# Side-chain requirements of a nanobody against 3-dehydroquinate dehydratase

The target was 3-dehydroquinate dehydratase from Caulobacter sp.: MVKPIHVLSGPNLNLLGTREPEIYGKDTLDDVRARCKARAAVRGLSVVFRQSNHEGALIDWVQEARTEACALVINPAGYGHTSIALLDALKTLNIPVIECHLSNPAAREDFRRHTYVSLAATGIVSGFGAASYELAIEAAAGLVGAN

The starting binder was a nanobody (VHH): QVQLQESGGGLVQAGGSLRLSCAASGSITIDDFMGWYRQAPGKEREFVAGILRDRYIYYADSVKGRFTISRDNAKNTVYLQMNSLKPEDTAVYYCAVLKYIGESGGYYTERSFFYWGQGTQVTVSS

Folding the sequences together gives this model.
Amino acid sequence: MVKPIHVLSGPNLNLLGTREPEIYGKDTLDDVRARCKARAAVRGLSVVFRQSNHEGALIDWVQEARTEACALVINPAGYGHTSIALLDALKTLNIPVIECHLSNPAAREDFRRHTYVSLAATGIVSGFGAASYELAIEAAAGLVGAN
Amino acid sequence: QVQLQESGGGLVQAGGSLRLSCAASGSITIDDFMGWYRQAPGKEREFVAGILRDRYIYYADSVKGRFTISRDNAKNTVYLQMNSLKPEDTAVYYCAVLKYIGESGGYYTERSFFYWGQGTQVTVSS
Repeated sequence: MVKPIHVLSGPNLNLLGTREPEIYGKDTLDDVRARCKARAAVRGLSVVFRQSNHEGALIDWVQEARTEACALVINPAGYGHTSIALLDALKTLNIPVIECHLSNPAAREDFRRHTYVSLAATGIVSGFGAASYELAIEAAAGLVGAN
Repeated sequence: QVQLQESGGGLVQAGGSLRLSCAASGSITIDDFMGWYRQAPGKEREFVAGILRDRYIYYADSVKGRFTISRDNAKNTVYLQMNSLKPEDTAVYYCAVLKYIGESGGYYTERSFFYWGQGTQVTVSS
């Protein structure tokens, strides 16, 4: 049985679709979940899709992915800029880690241009709204050799 | 548990059409992915077409424009209309459901399962 892709979303992403739609788009997080499920299924993979505002929950889920996932897609949101603890957890992984963002951090506030998570990421997909997650799924599937 | 029954396969001349059907038993929702995959002799199974929520529809490049997937939620049935068939479309066609069994409360999925039908042969003669 092929392990699922784990998809983790950080703080405030549960408000997607109502918060700053000009920046993040109009898709809700439930729409993102559906798009991830479908995109992975095309490649013969399933997903585990989780969101939390709590740093510790994200860290616990990264630790779970060490044994339960074939790849990790993570949108760390604000913790990507601040959390050395999340970075340290990601560094324990031996699976592909695709960092994703709905918007382009490089085109936003100066403090958003630096992310600790990028130091552990295999690759980064940003700036395509909900499609950033789908493209990250495609990248993860390609790295694990899925059809 | 989900059980899948394909129908509609057969022998057809190149340029012809077939319509595959797949009836699913058990609890299927619009949030479950339903799709068609195919396997020719000596080749790996490949994706053909898939649908989620009657909104997220995907096709393999090799069939885009020729095949149409649709879903009747009342009958728990997915269809594949195959037009302009080519000899290279010859394969066993499998219906699949990717079902998620999750905790209530939105954004969590606990388990996922691929369920597969037994397959239906499609043969396209030149």

The site centred on a target helix running through Ala34, Lys37, Ala38, Ala41 and Val42, together with the Gly44–Ser46 loop and the strand beginning at Val47. Residues are numbered sequentially along each chain, without an antibody numbering scheme. No experimental measurements were used, and all structures and binding effects are computational predictions. Each variant was compared with the parent sequence, meaning the best design up to that point.

## The helix face and adjoining loop

The combined Y56W and F114L changes were predicted to hurt binding. In CDR2, Trp56 kept the tyrosine's packing on target Ala34 and Arg35 and also reached target Asp31. In CDR3, Phe114 had rested on target Ala41, Gly44 and Leu45, whereas Leu114 found no stable contact. Losing a flat ring from this shallow surface was the likelier cause, although neither change was tested alone.

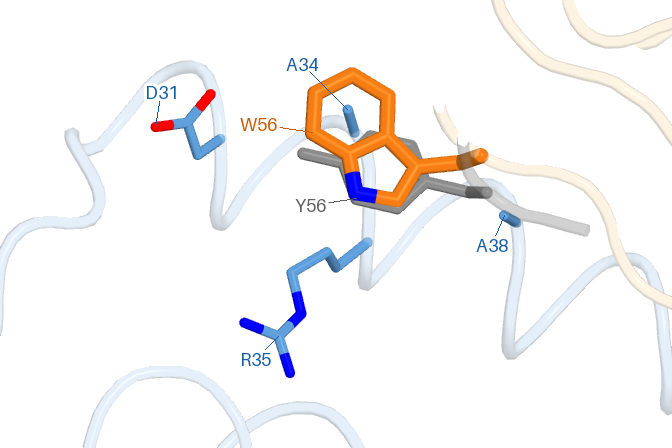
Y56W is shown with target Asp31, Ala34, Arg35 and Ala38, with the old side chain gray, the new one orange and the target residues blue. Dashes in these pictures mark polar contacts in a single prediction; a bond that most other predictions lack is treated as absent in the text.

With L98V, predicted affinity did not depart appreciably from that of the parent sequence, which was retained. Leu98 of CDR3 had packed against target Ala41 and Ser46, and the shorter valine only grazed them. Binder Arg53 also came near the like-charged target Lys37. Close packing at position 98 therefore seemed to contribute little.

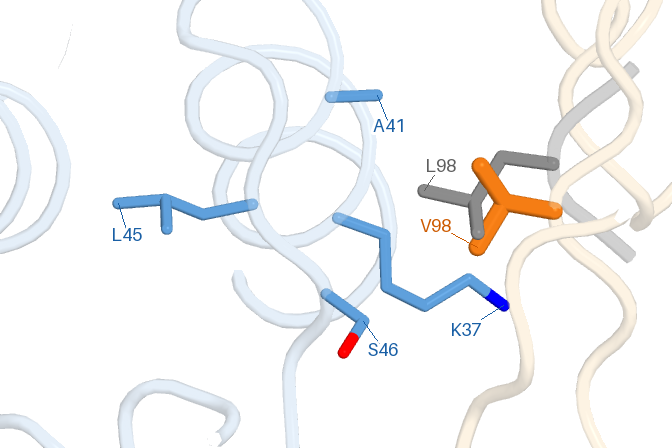
L98V is shown with target Lys37, Ala41, Leu45 and Ser46.

In the F33M and L52S variant, the modelled interaction was greatly weakened. Phe33 of CDR1 had covered target Ala38 and Ala41, and Leu52 of CDR2 had covered Ala34 and Ala38. The variant could not be placed reliably on the target, so its contacts were unknown. Alanines leave a helix face open to bulky nonpolar partners, and a flexible methionine with a small polar serine probably covered it poorly.

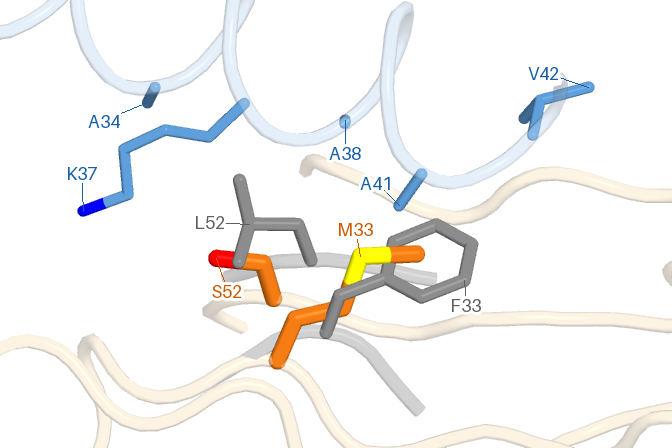
F33M and L52S are shown with target Ala34, Lys37, Ala38, Ala41 and Val42.

The predicted effect of L98Y on binding was a large reduction. The tyrosine kept the leucine's contacts with target Ala41 and Ser46, extended to Gly44 and Leu45, and hydrogen-bonded to the Leu45 backbone. However, binder Phe114 lost its packing on target Gly44. Since valine had been tolerated, the result suggested that a large ring here crowded its neighbour, at a cost the added contacts did not repay.

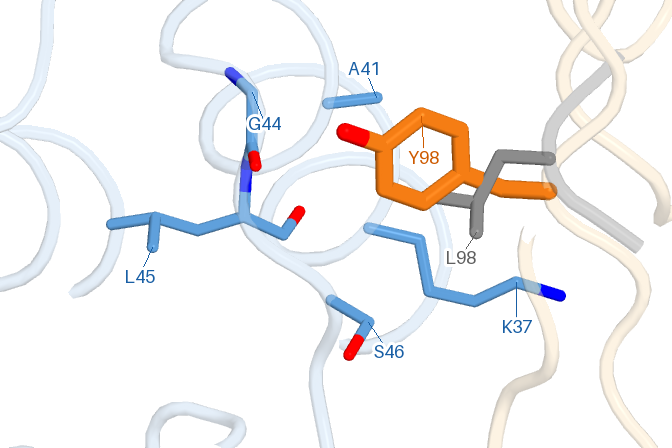
L98Y is shown with target Lys37, Ala41, Gly44, Leu45 and Ser46.

## CDR2 and CDR3 on either side of the helix

The Y108M change was predicted to be neutral for binding and was not kept. Tyr108 of CDR3 had only brushed target Arg33, Phe49, Arg50 and Gln51, while methionine packed on Leu29 and Phe49. A loosely seated ring had apparently been exchanged for a nonpolar contact of similar worth.

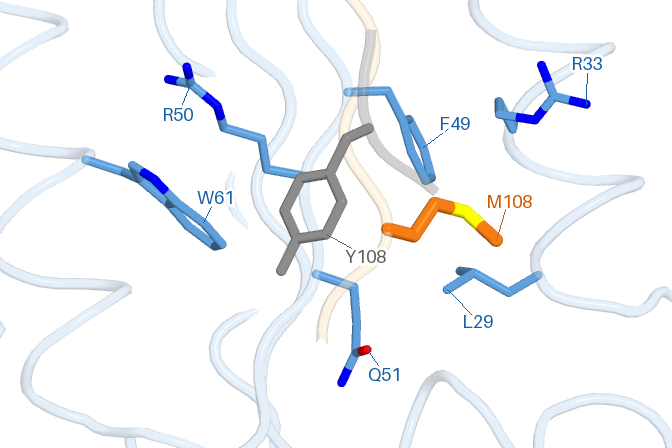
Y108M is shown with target Leu29, Arg33, Phe49, Arg50, Gln51 and Trp61.

For L52G with Y56V, computed affinity declined from that of the parent sequence. Both shortened CDR2 residues lost their hold on the helix, where Leu52 had met target Ala34 and Ala38 and Tyr56 had met Ala34 and Arg35. Binder Tyr58 also left target Arg39. Elsewhere, binder Asp32 formed a salt bridge with target Lys37, binder Tyr107 packed on target Ala57, and binder Tyr108 hydrogen-bonded to target Arg33. These gains evidently did not make up for uncovering the helix.

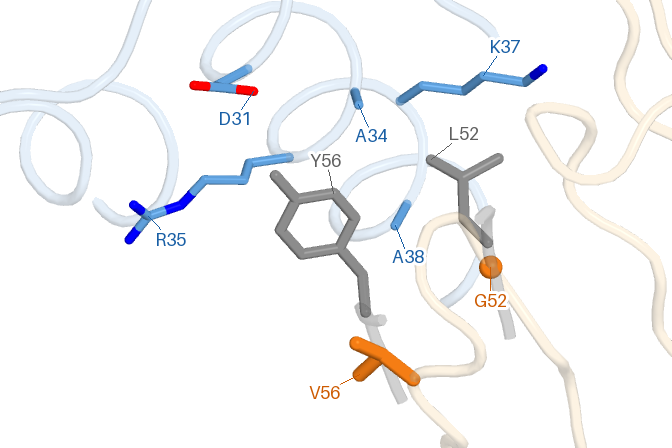
Y56V and L52G are shown with target Asp31, Ala34, Arg35, Lys37 and Ala38.

In the L98V and S112R variant, the predicted interaction was much weaker. Val98 made only a glancing contact with target Ala41. In CDR3, Arg112 preserved the serine's hydrogen bond to target Ser46 and added packing on Pro4 and Ser46. Because L98V alone had been neutral, suspicion fell on the arginine or on the combination. A long, charged side chain may fit poorly here, but the contacts did not explain so large a loss.

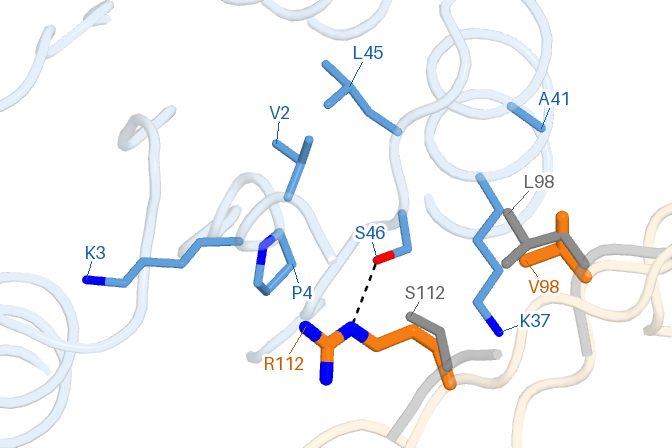
S112R and L98V are shown with target Val2, Lys3, Pro4, Lys37, Ala41, Leu45 and Ser46.

The modelled effect of R53L on binding was neutral, and the starting sequence remained the parent. Arg53 of CDR2 had formed salt bridges with target Asp30 and Asp31 and packed on Ala34, while lying close to the positive Arg33. Leucine kept only a faint contact with Ala34. The salt bridges may have been worth little because water competed for them and the nearby like charge offset them.

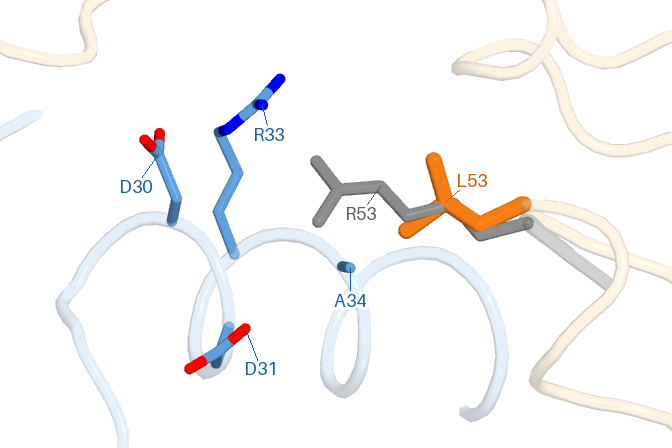
R53L is shown with target Asp30, Asp31, Arg33 and Ala34.

## CDR3 along the target strand

Together, Y100W and G102F were predicted to help binding, and this variant became the parent sequence. Tyr100 had packed on target Lys37 and Val47, and the larger indole added Arg33 and Phe49, spanning helix and strand. Binder Thr109 also gained packing on target Trp61. Position 102 made no lasting contact as either glycine or phenylalanine. Tryptophan thus offered the more direct explanation, although Phe102 could have influenced the shape of the loop.

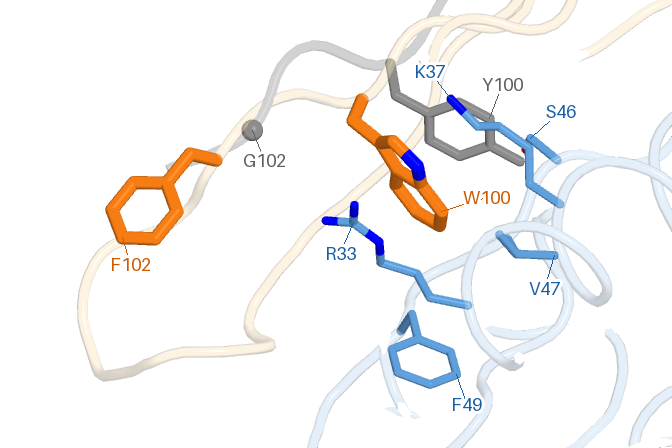
Y100W and G102F are shown with target Arg33, Lys37, Ser46, Val47 and Phe49.

With Y107D, predicted affinity improved on that of the new parent, and the change was carried forward. Tyr107 had packed on target Asn14, whereas aspartate lay against Ser52 and Trp61 and hydrogen-bonded to Ser52. Binder Tyr108 gave up its contacts with target Leu29 and Asp30 but gained a hydrogen bond to Arg33, and binder Thr109 gained one to target Arg50. The small polar residue appeared to let this part of CDR3 settle differently along the strand.

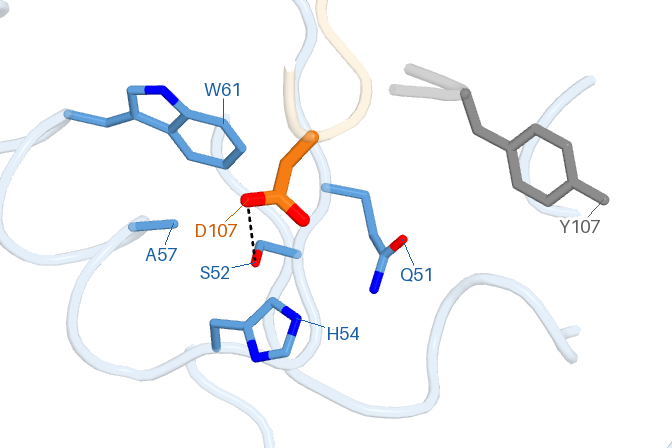
Y107D is shown with target Gln51, Ser52, His54, Ala57 and Trp61, with the old binder laid onto the new pose.

In the E110M and F113K variant, the computed interaction was strengthened, and both changes entered the parent sequence. Methionine gave up the glutamate's salt bridge to target Arg33 but kept the packing on that residue and the backbone hydrogen bond with Phe49. Neither Phe113 nor Lys113 engaged the target consistently. Binder Tyr108 regained packing on target Leu29 and hydrogen-bonded to Asp30, while binder Trp100 left target Phe49 and binder Asp107 left target Ser52. The salt bridge was apparently dispensable, but the gain could not be assigned to either change.

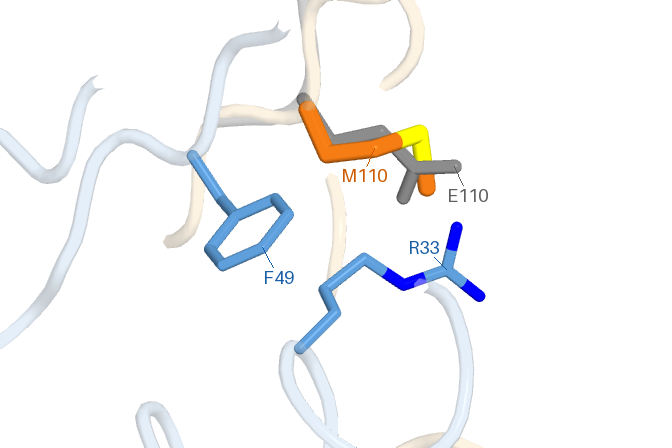
E110M is shown with target Arg33 and Phe49.

The predicted effect of T109E with M110S was neutral, and neither was adopted. Glu109 replaced the threonine's hydrogen bond to target Arg50 with a salt bridge. Ser110 exchanged packing on target Arg33 for a hydrogen bond and retained the backbone bond with Phe49. Target Arg33 acquired a salt bridge with binder Glu103 and lost one with binder Asp31, while binder Arg53 moved away from target Arg33 and Ala34. The polar contacts seemed to have been rearranged without net benefit.

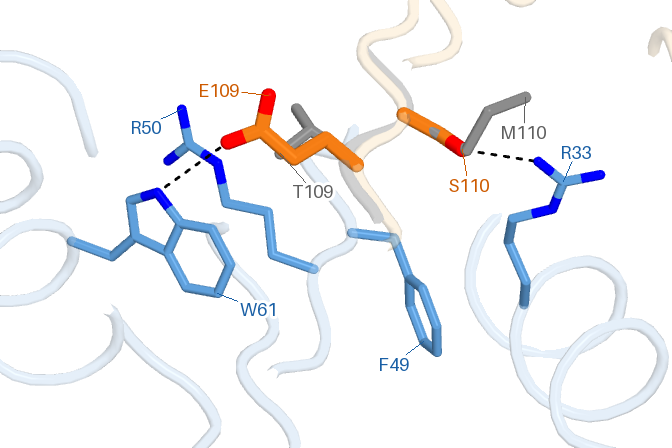
M110S and T109E are shown with target Arg33, Phe49, Arg50 and Trp61.

## The flanks of the interface

The paired Y108Q and F114S changes were predicted to hurt binding severely. In this parent, Tyr108 packed on target Leu29, Arg33 and Phe49 through Gln51, with hydrogen bonds to Asp30, Arg33 and the Gln51 backbone. Glutamine merely skimmed the strand and Trp61. Ser114 lost the phenylalanine's packing on target Ala41 and Gly44 through Ser46. Binder Asp31 and Asp32 lost their salt bridges and binder Arg53 its bond to the target Asp30 backbone, although binder Trp100 reached target Phe49 and binder Ser112 reached target Lys37. Removing nonpolar bulk from both flanks probably loosened the whole interface, but the share of each change was unresolved.

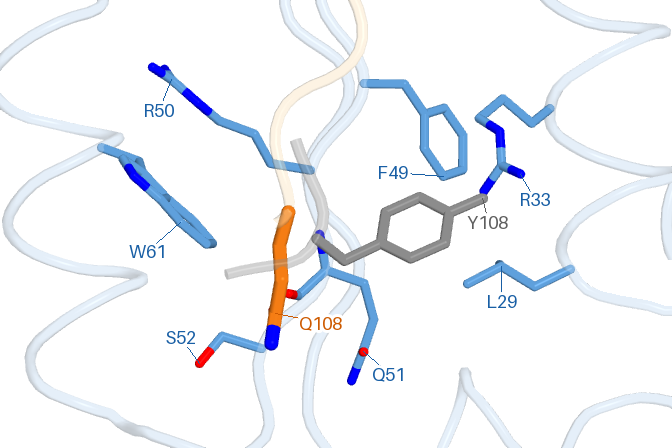
Y108Q is shown with target Leu29, Arg33, Phe49, Arg50, Gln51, Ser52 and Trp61.

With M110K, computed affinity stayed near that of the parent sequence, which was retained. Lysine kept the packing on target Arg33 and the backbone bond with Phe49, despite bringing a positive charge beside the arginine. Glutamate, methionine, serine and lysine had all made that backbone bond, suggesting that the main chain mattered more here than the side chain.

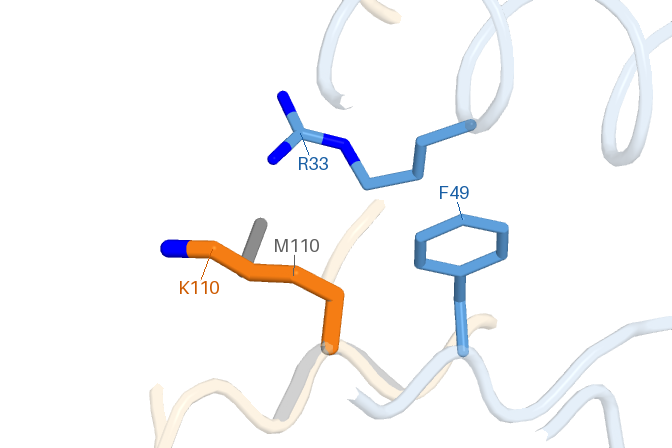
M110K is shown with target Arg33 and Phe49.

In the R55S variant, the predicted interaction was preserved, and the change was not kept. Neither arginine nor serine at this CDR2 position held a contact with the target, consistent with a residue outside the interface.

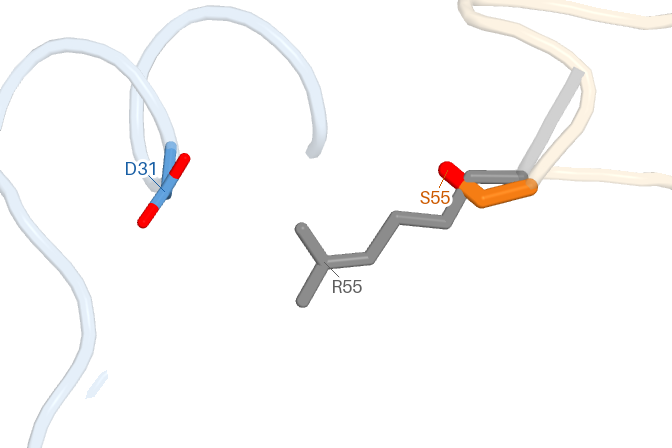
R55S is shown with target Asp31.

## What the target favored

The best design carried Y100W, G102F, Y107D, E110M and F113K. Its interface was modelled with confidence, and it was predicted to bind far better than the starting nanobody.

Its sequence was: QVQLQESGGGLVQAGGSLRLSCAASGSITIDDFMGWYRQAPGKEREFVAGILRDRYIYYADSVKGRFTISRDNAKNTVYLQMNSLKPEDTAVYYCAVLKWIFESGGDYTMRSKFYWGQGTQVTVSS

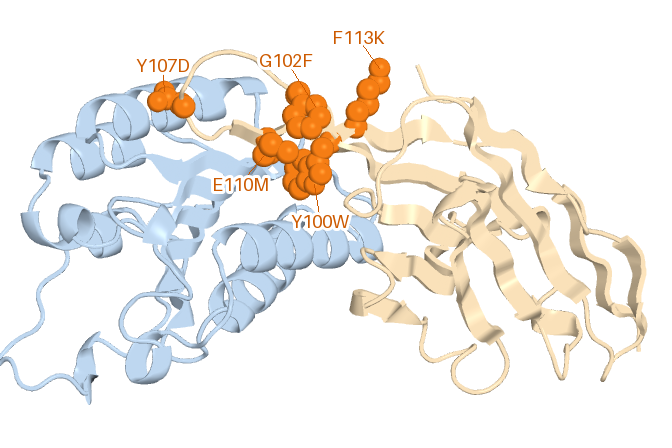
The whole final complex is shown with the target pale blue, the binder pale orange and the side chains that differ from the start as orange spheres.

The predictions favored large nonpolar side chains over the alanine-rich target helix, supplied by binder Phe33, Leu52 and Tyr56, with Phe114 on the adjoining loop. This evidence came from paired changes. Binder Phe47 and Tyr58 also covered the helix but were never varied.

Between helix and strand, the favored design had tryptophan at binder position 100 and aspartate at 107. Position 108 appeared to suit a large residue able to pack on target Leu29 and Phe49, either tyrosine or, in the starting background, methionine. Binder Tyr108, Met110 and Ser112 paired through their backbones with target Gln51, Phe49 and Val47, while binder positions 53, 55 and 110 tolerated quite different side chains.

The predictions argued against tyrosine at binder position 98, where leucine or valine sufficed, probably against arginine at 112, and against shrinking the residues that covered the helix and its flanks. Overall, they favored continuous nonpolar packing and backbone pairing along the strand, and gave little reason to pursue additional salt bridges.